Q: The target is UDP-GlcNAc:betaGal beta-1,3-N-acetylglucosaminyltransferase-like protein 1, or a domain of it. The site mixes greasy helical side chains with charged arginines and loop backbone. How does an 82-residue minibinder cover the grease while satisfying the polar groups?

Target: MTTFLFCFRETIWKLRVDFLQERVLSRWENFTIWNAGKQGRKLYRSLSPTNQRKVKAFCDVDENKIQKSFYTYEESEQRPKPKVPILHYKEAKGPFIICVKLDMTGGVLEENIKSLQLKEGTDYYHFN

Starting binder: QSEKDKLAKAFLNAAFKDDSNFSEETKKEFKKAVKYFINEKKFLSFVKDFKKHAKNKSAEHVRQLALRYLSEFVDELLDDDD

A: At the start, its second and fourth helices do most of the touching. Every structure and binding effect here is inferred by computation, not measured. Each variant is compared with the parent, the best binder so far.

Q: Hypothetically, would N13→D and F30→I make the binder better or worse? Its N13 has no steady contact, while F30, in helix 2, lies against target F8 and L15.

A: Better, by prediction, so this becomes the parent. I30 meets target F8 and I12, and binder L67 also reaches I12. The smaller branched side chain may fit the target helix more closely, though its effect cannot be separated from that of D13, which remains off the interface.

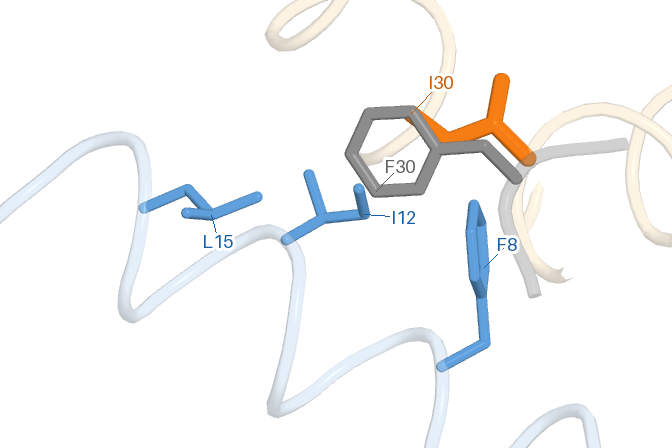
F30→I near target F8, I12 and L15, with the old side chain gray, the new one orange and target residues blue. Here and below, any dashes link polar atoms that lie close in one sampled model; the text follows the consensus of the predictions, so the two can differ.

Q: Consider K32→F and Q64→K. K32 touches target F4, and Q64, in helix 4, touches target F19. Do they raise, lower or preserve binding?

A: They lower predicted binding. F32 adds target M1, while K64 leaves F19 for target Y125 and the H126 backbone. Binder E29 and Y36 lose target F4, so the new contacts may come at the expense of existing packing.

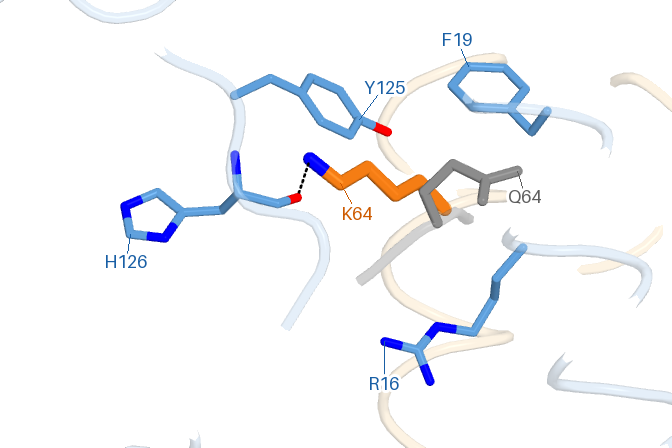
Q64→K with target R16, F19, Y125 and H126.

Q: Should I30→S and R68→T go into affinity maturation? I30 sits against target F8 and I12, and R68 hydrogen-bonds to the backbone of target N128.

A: No; they are predicted to undermine binding severely. S30 keeps only F8, and T68 touches target R16 and N128 without that hydrogen bond. Binder S71 also loses R16. Both shorter side chains probably give up useful interactions, but their shares are unknown.

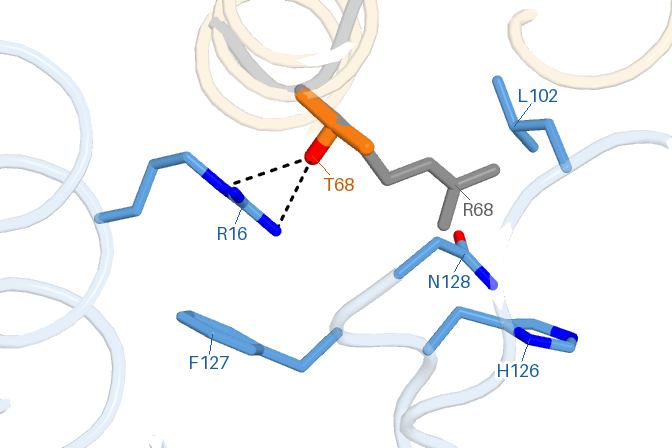
R68→T with target R16, L102 and H126 through N128.

Q: Would S71→N and L77→F, both in helix 4, strengthen or weaken the binder's hold on the target? S71 hydrogen-bonds to target R16, and L77 rests on target L5.

A: Neither, in the model, so the parent stays. N71 touches target I12, F77 has no steady partner, and the binder shifts. New contacts from binder F16 and F22 to target F8 may offset the losses.

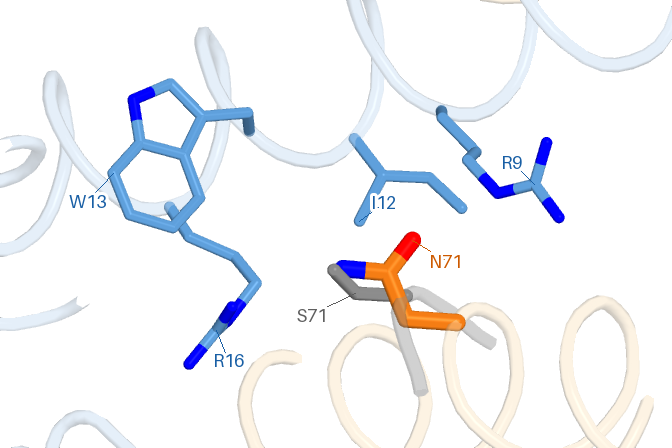
S71→N with target R9, I12, W13 and R16.

Q: Consider V74→T and L77→I. V74 touches target L5, F8 and R9, and L77 shares L5. What happens to binding?

A: Predicted binding is preserved, and neither is adopted. T74 keeps L5 and R9, and I77 keeps L5. Threonine resembles valine in shape and isoleucine stays greasy, which probably explains the tolerance.

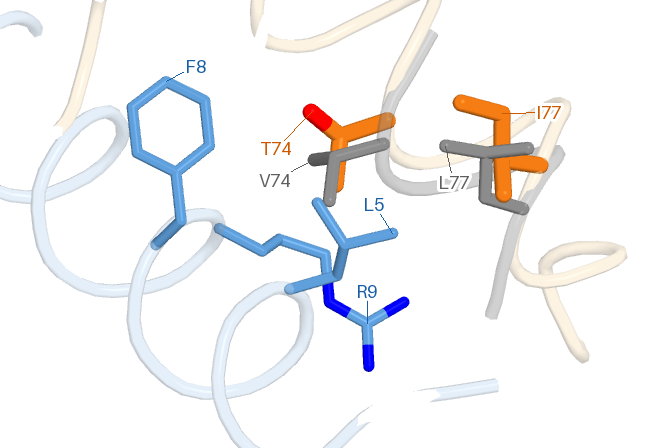
V74→T and L77→I with target L5, F8 and R9.

Q: Should F37→H, K57→R and S71→L go forward? F37 grazes target F8, loop residue K57 grazes target E120, and S71 bonds to target R16.

A: They are optional and left out, as computed binding seems unaffected. H37 has no steady contact, R57 forms a salt bridge with E120, and L71 lies against target R9, I12 and W13. The binder shifts again, apparently trading one set of contacts for a comparable one.

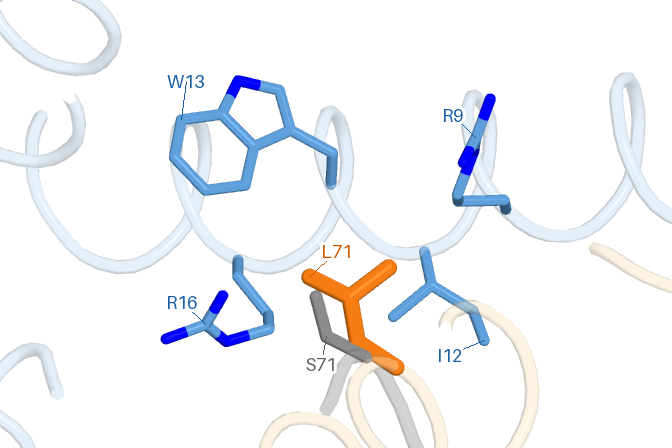
S71→L with target R9, I12, W13 and R16.

Q: Would E29→I, E72→V and D82→P help or hurt? E29 touches target F4 and F8, while E72 and D82 only brush target L102 and K38, respectively.

A: Neither is expected, and the parent stands. I29 keeps both phenylalanines, V72 loses contact and P82 still brushes K38. Glutamate's carbon stem may already supply the packing that isoleucine offers.

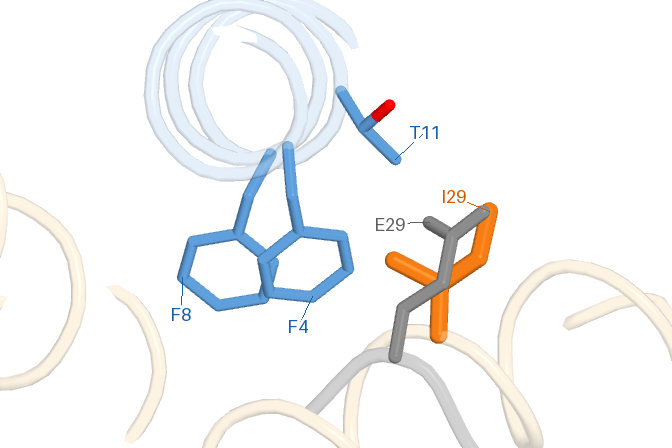
E29→I with target F4, F8 and T11.

Q: Consider N21→A, Y36→I and R63→T. Only Y36, in helix 2, has a steady partner, target F4. Does binding rise, fall or hold?

A: It is predicted to rise, and all three enter the parent. I36 touches target M1 and F4, A21 grazes target L15, and T63 has no steady contact. Binder F37 settles against target L5 and F8, while binder E29 trades F8 for a hydrogen bond to target T11. Removing the bulky tyrosine may seat helix 2 better, though no mutation is isolated.

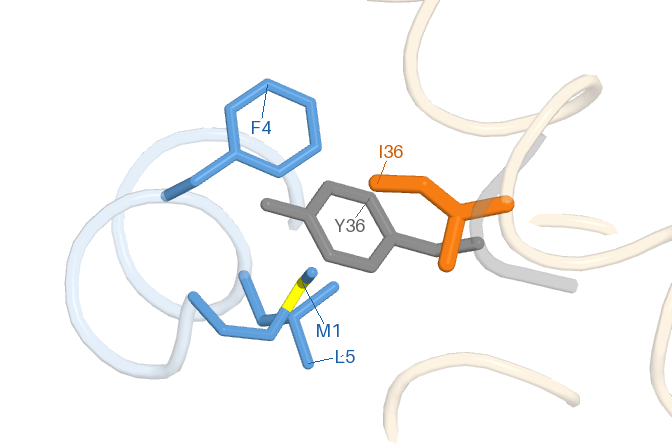
Y36→I with target M1, F4 and L5.

Q: Should Q64→W and V74→T go into maturation? Q64 still touches target F19, and V74 target L5, F8 and R9.

A: No; predicted binding falls sharply. T74 keeps its partners, and W64 spreads over target R16, F19 and Y125 through F127, bonding to the H126 backbone. But binder E29, I30 and F37 lose target T11, I12 and L5, respectively. The large ring may unseat helix 2.

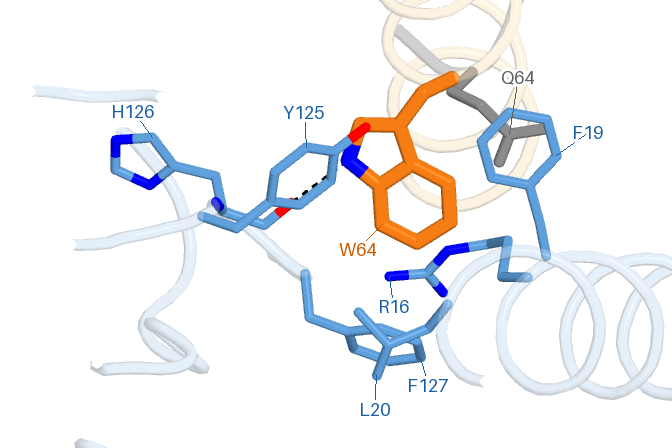
Q64→W with target R16, F19, L20 and Y125 through F127.

Q: Hypothetically, is Q64→W with T26→A better or worse? T26, in helix 2, skims target T11 and L15, and Q64 meets target F19.

A: Worse, in the prediction. A26 touches L15, and W64 again covers a broad patch and bonds to target H126. Binder I30 and F37 again lose target I12 and L5, suggesting a similar trade.

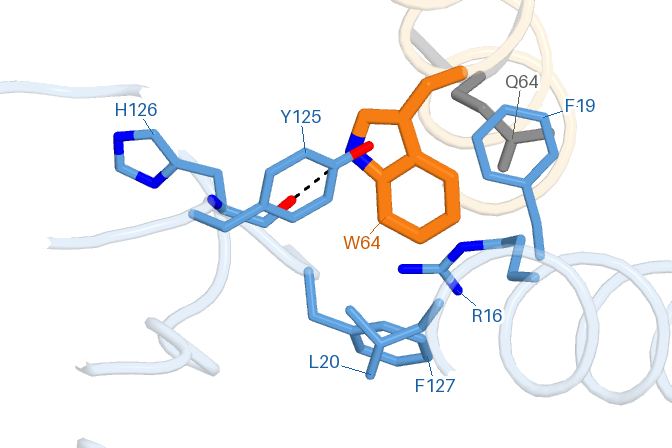
Q64→W beside target R16, F19, L20 and H126.

Q: Consider K17→A, Q64→W and D81→L. Loop residue K17 has no steady partner, Q64 touches target F19, and D81, in the tail, pairs with target K38. How does binding respond?

A: Modelled binding drops. A17 stays off the interface, W64 bonds to target H126, and L81 gives up the salt bridge to graze target T2. Binder E29 and I30 lose target F4 and I12, so disturbed helix packing may again contribute.

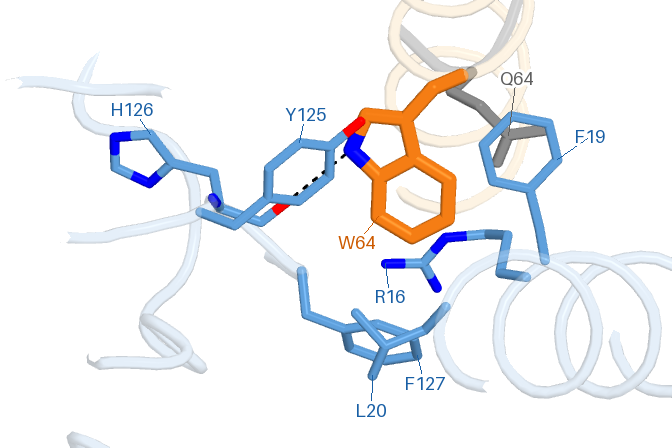
Q64→W beside target R16, F19, Y125 and F127.

Q: Should A66→G and D82→Q be included? A66, in helix 4, has no steady contact, and D82 lightly touches target K38 and Q39.

A: No; they are expected to weaken binding. Neither new residue holds the target, and binder E29 and F46 lose target F4 and M104. The contacts explain little, though glycine's flexibility may destabilize the helix.

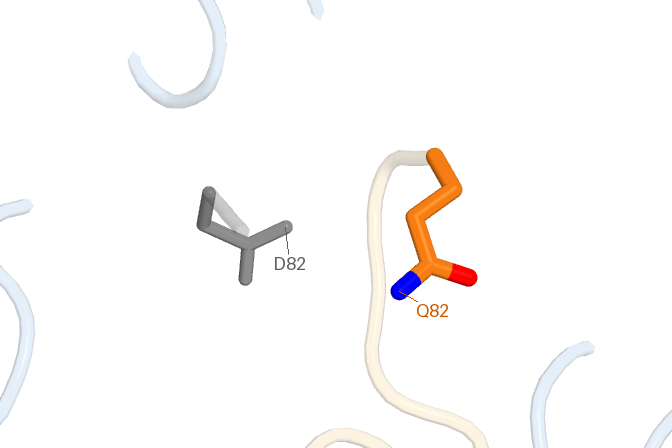
D82→Q, with the old binder laid onto the new pose and no target residue close enough to draw.

Q: Would Q64→W, V74→T and D81→L together be better or worse? Q64 meets target F19, V74 target L5, F8 and R9, and D81 target K38.

A: Worse, as computed. W64 takes its broad patch, T74 keeps its partners and L81 rests on target T2, while helix 2 again sheds contacts. The drop is milder than with the first two mutations alone, so losing the K38 salt bridge seems unlikely to be the main cause.

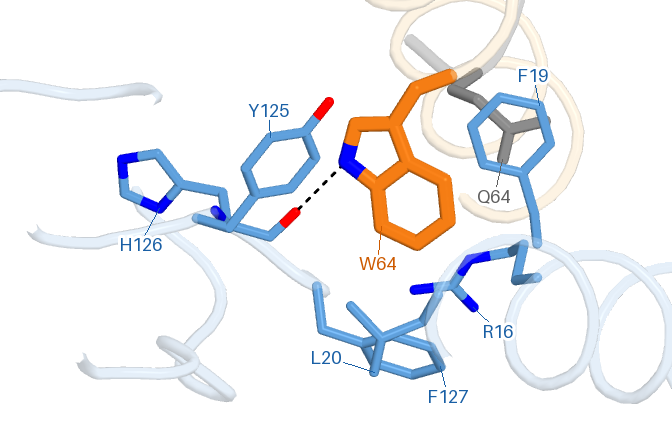
Q64→W near target F19 and Y125 through F127.

Q: Consider A14→G, Q64→W and D81→L. A14, in helix 1, has no steady contact, while the others meet target F19 and K38. Is binding raised, lowered or preserved?

A: Lowered, the model suggests. G14 stays off the target, W64 bonds to target H126 and L81 touches target T2. Binder E29, F46 and R68 lose packing against target F4, L102 and N128, respectively. None of these variants isolates the tryptophan, but it repeatedly accompanies losses elsewhere, making it the likeliest cause.

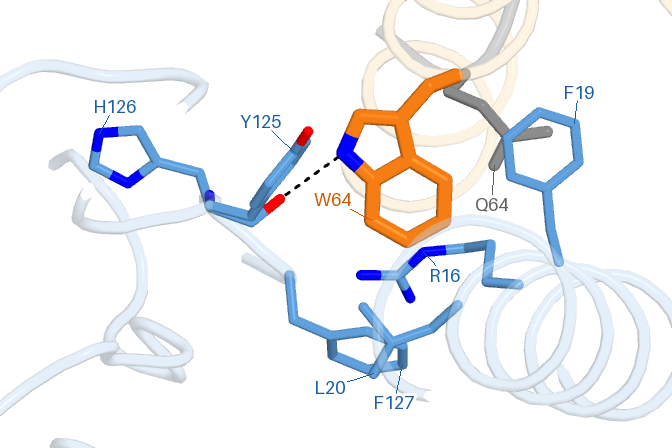
Q64→W near target R16, F19, H126 and F127.

Q: Should I36→M, Q64→M and E72→L go forward? I36 touches target M1 and F4, Q64 touches target F19, and E72 now hydrogen-bonds to the target's L102 backbone.

A: No; they seem to undermine predicted binding. M36 moves to target F4 and L5, M64 adds target Y125, and L72 loses contact. Helix 2 also loses contacts with target T11 and I12. Either methionine might disturb the fit, and leucine's side chain cannot make the hydrogen bond.

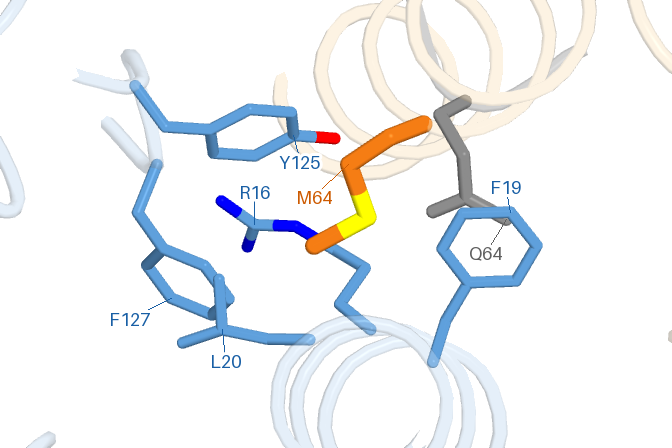
Q64→M with target R16, F19, L20, Y125 and F127.

Q: Would D49→N, E72→N and V74→T improve or worsen binding? D49, in helix 3, touches target M104, E72 bonds to target L102, and V74 meets target L5, F8 and R9.

A: Neither, by prediction, so the parent remains. N49 disengages, N72 only brushes target K101, L102 and N128, and T74 keeps its partners. These contacts with the target's loop appear dispensable.

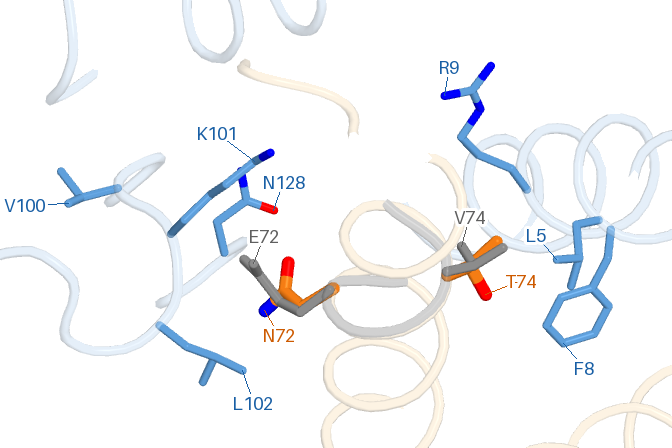
V74→T and E72→N with target L5, F8, R9, K101, L102 and N128.

Q: Consider F46→N and D49→P in helix 3. Both original residues touch target M104, and F46 also touches target L102. Does binding change?

A: It is preserved in the model, and the parent is kept. Neither new residue has a steady contact, while binder H61 gains target F19 and binder E72 gains target K101. Helix 3 probably contributes little here, since even proline is tolerated.

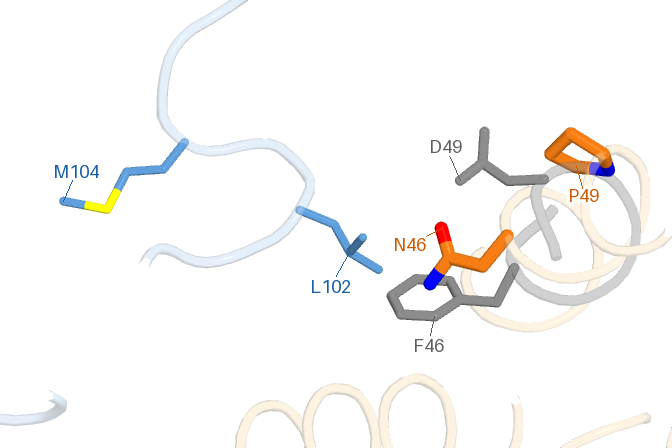
F46→N and D49→P with target L102 and M104.

Q: Which design is best overall?

A: The one carrying N13→D, N21→A, F30→I, Y36→I and R63→T. It is predicted to bind far better than the start, with a confidently modelled interface.

Final binder: QSEKDKLAKAFLDAAFKDDSAFSEETKKEIKKAVKIFINEKKFLSFVKDFKKHAKNKSAEHVTQLALRYLSEFVDELLDDDD

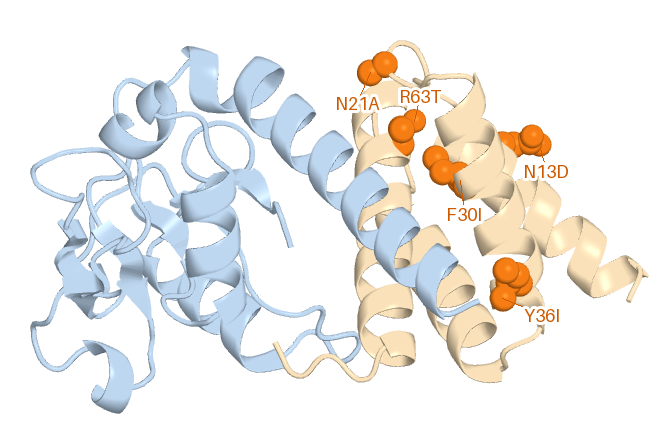
The final complex, with the target pale blue, the binder pale orange and side chains that differ from the start as orange spheres.

Q: What does this target want from a binder?

A: The predictions favor two helices covering the greasy stripe of target F4, L5, F8, I12 and L15. Binder helix 2 supplies A33, F37 and branched aliphatic residues at 30 and 36, although both isoleucines arrive alongside other mutations. Helix 4 supplies nonpolar L67, L70, V74 and L78, with threonine tolerated at 74. Around them, acidic binder residues pair with arginines, E60 with target R23 and D75 and D80 with target R9, while binder R68 bonds to the target's N128 backbone.

Binder positions 46, 49, 71, 72 and 77 look forgiving, though variants changing 71 shift the pose. The predictions favor keeping glutamine at 64, since every variant with tryptophan, methionine or lysine there fares worse despite added local contacts. They also argue against shortening 30 and 68 together and, less certainly, against glycine within the helices.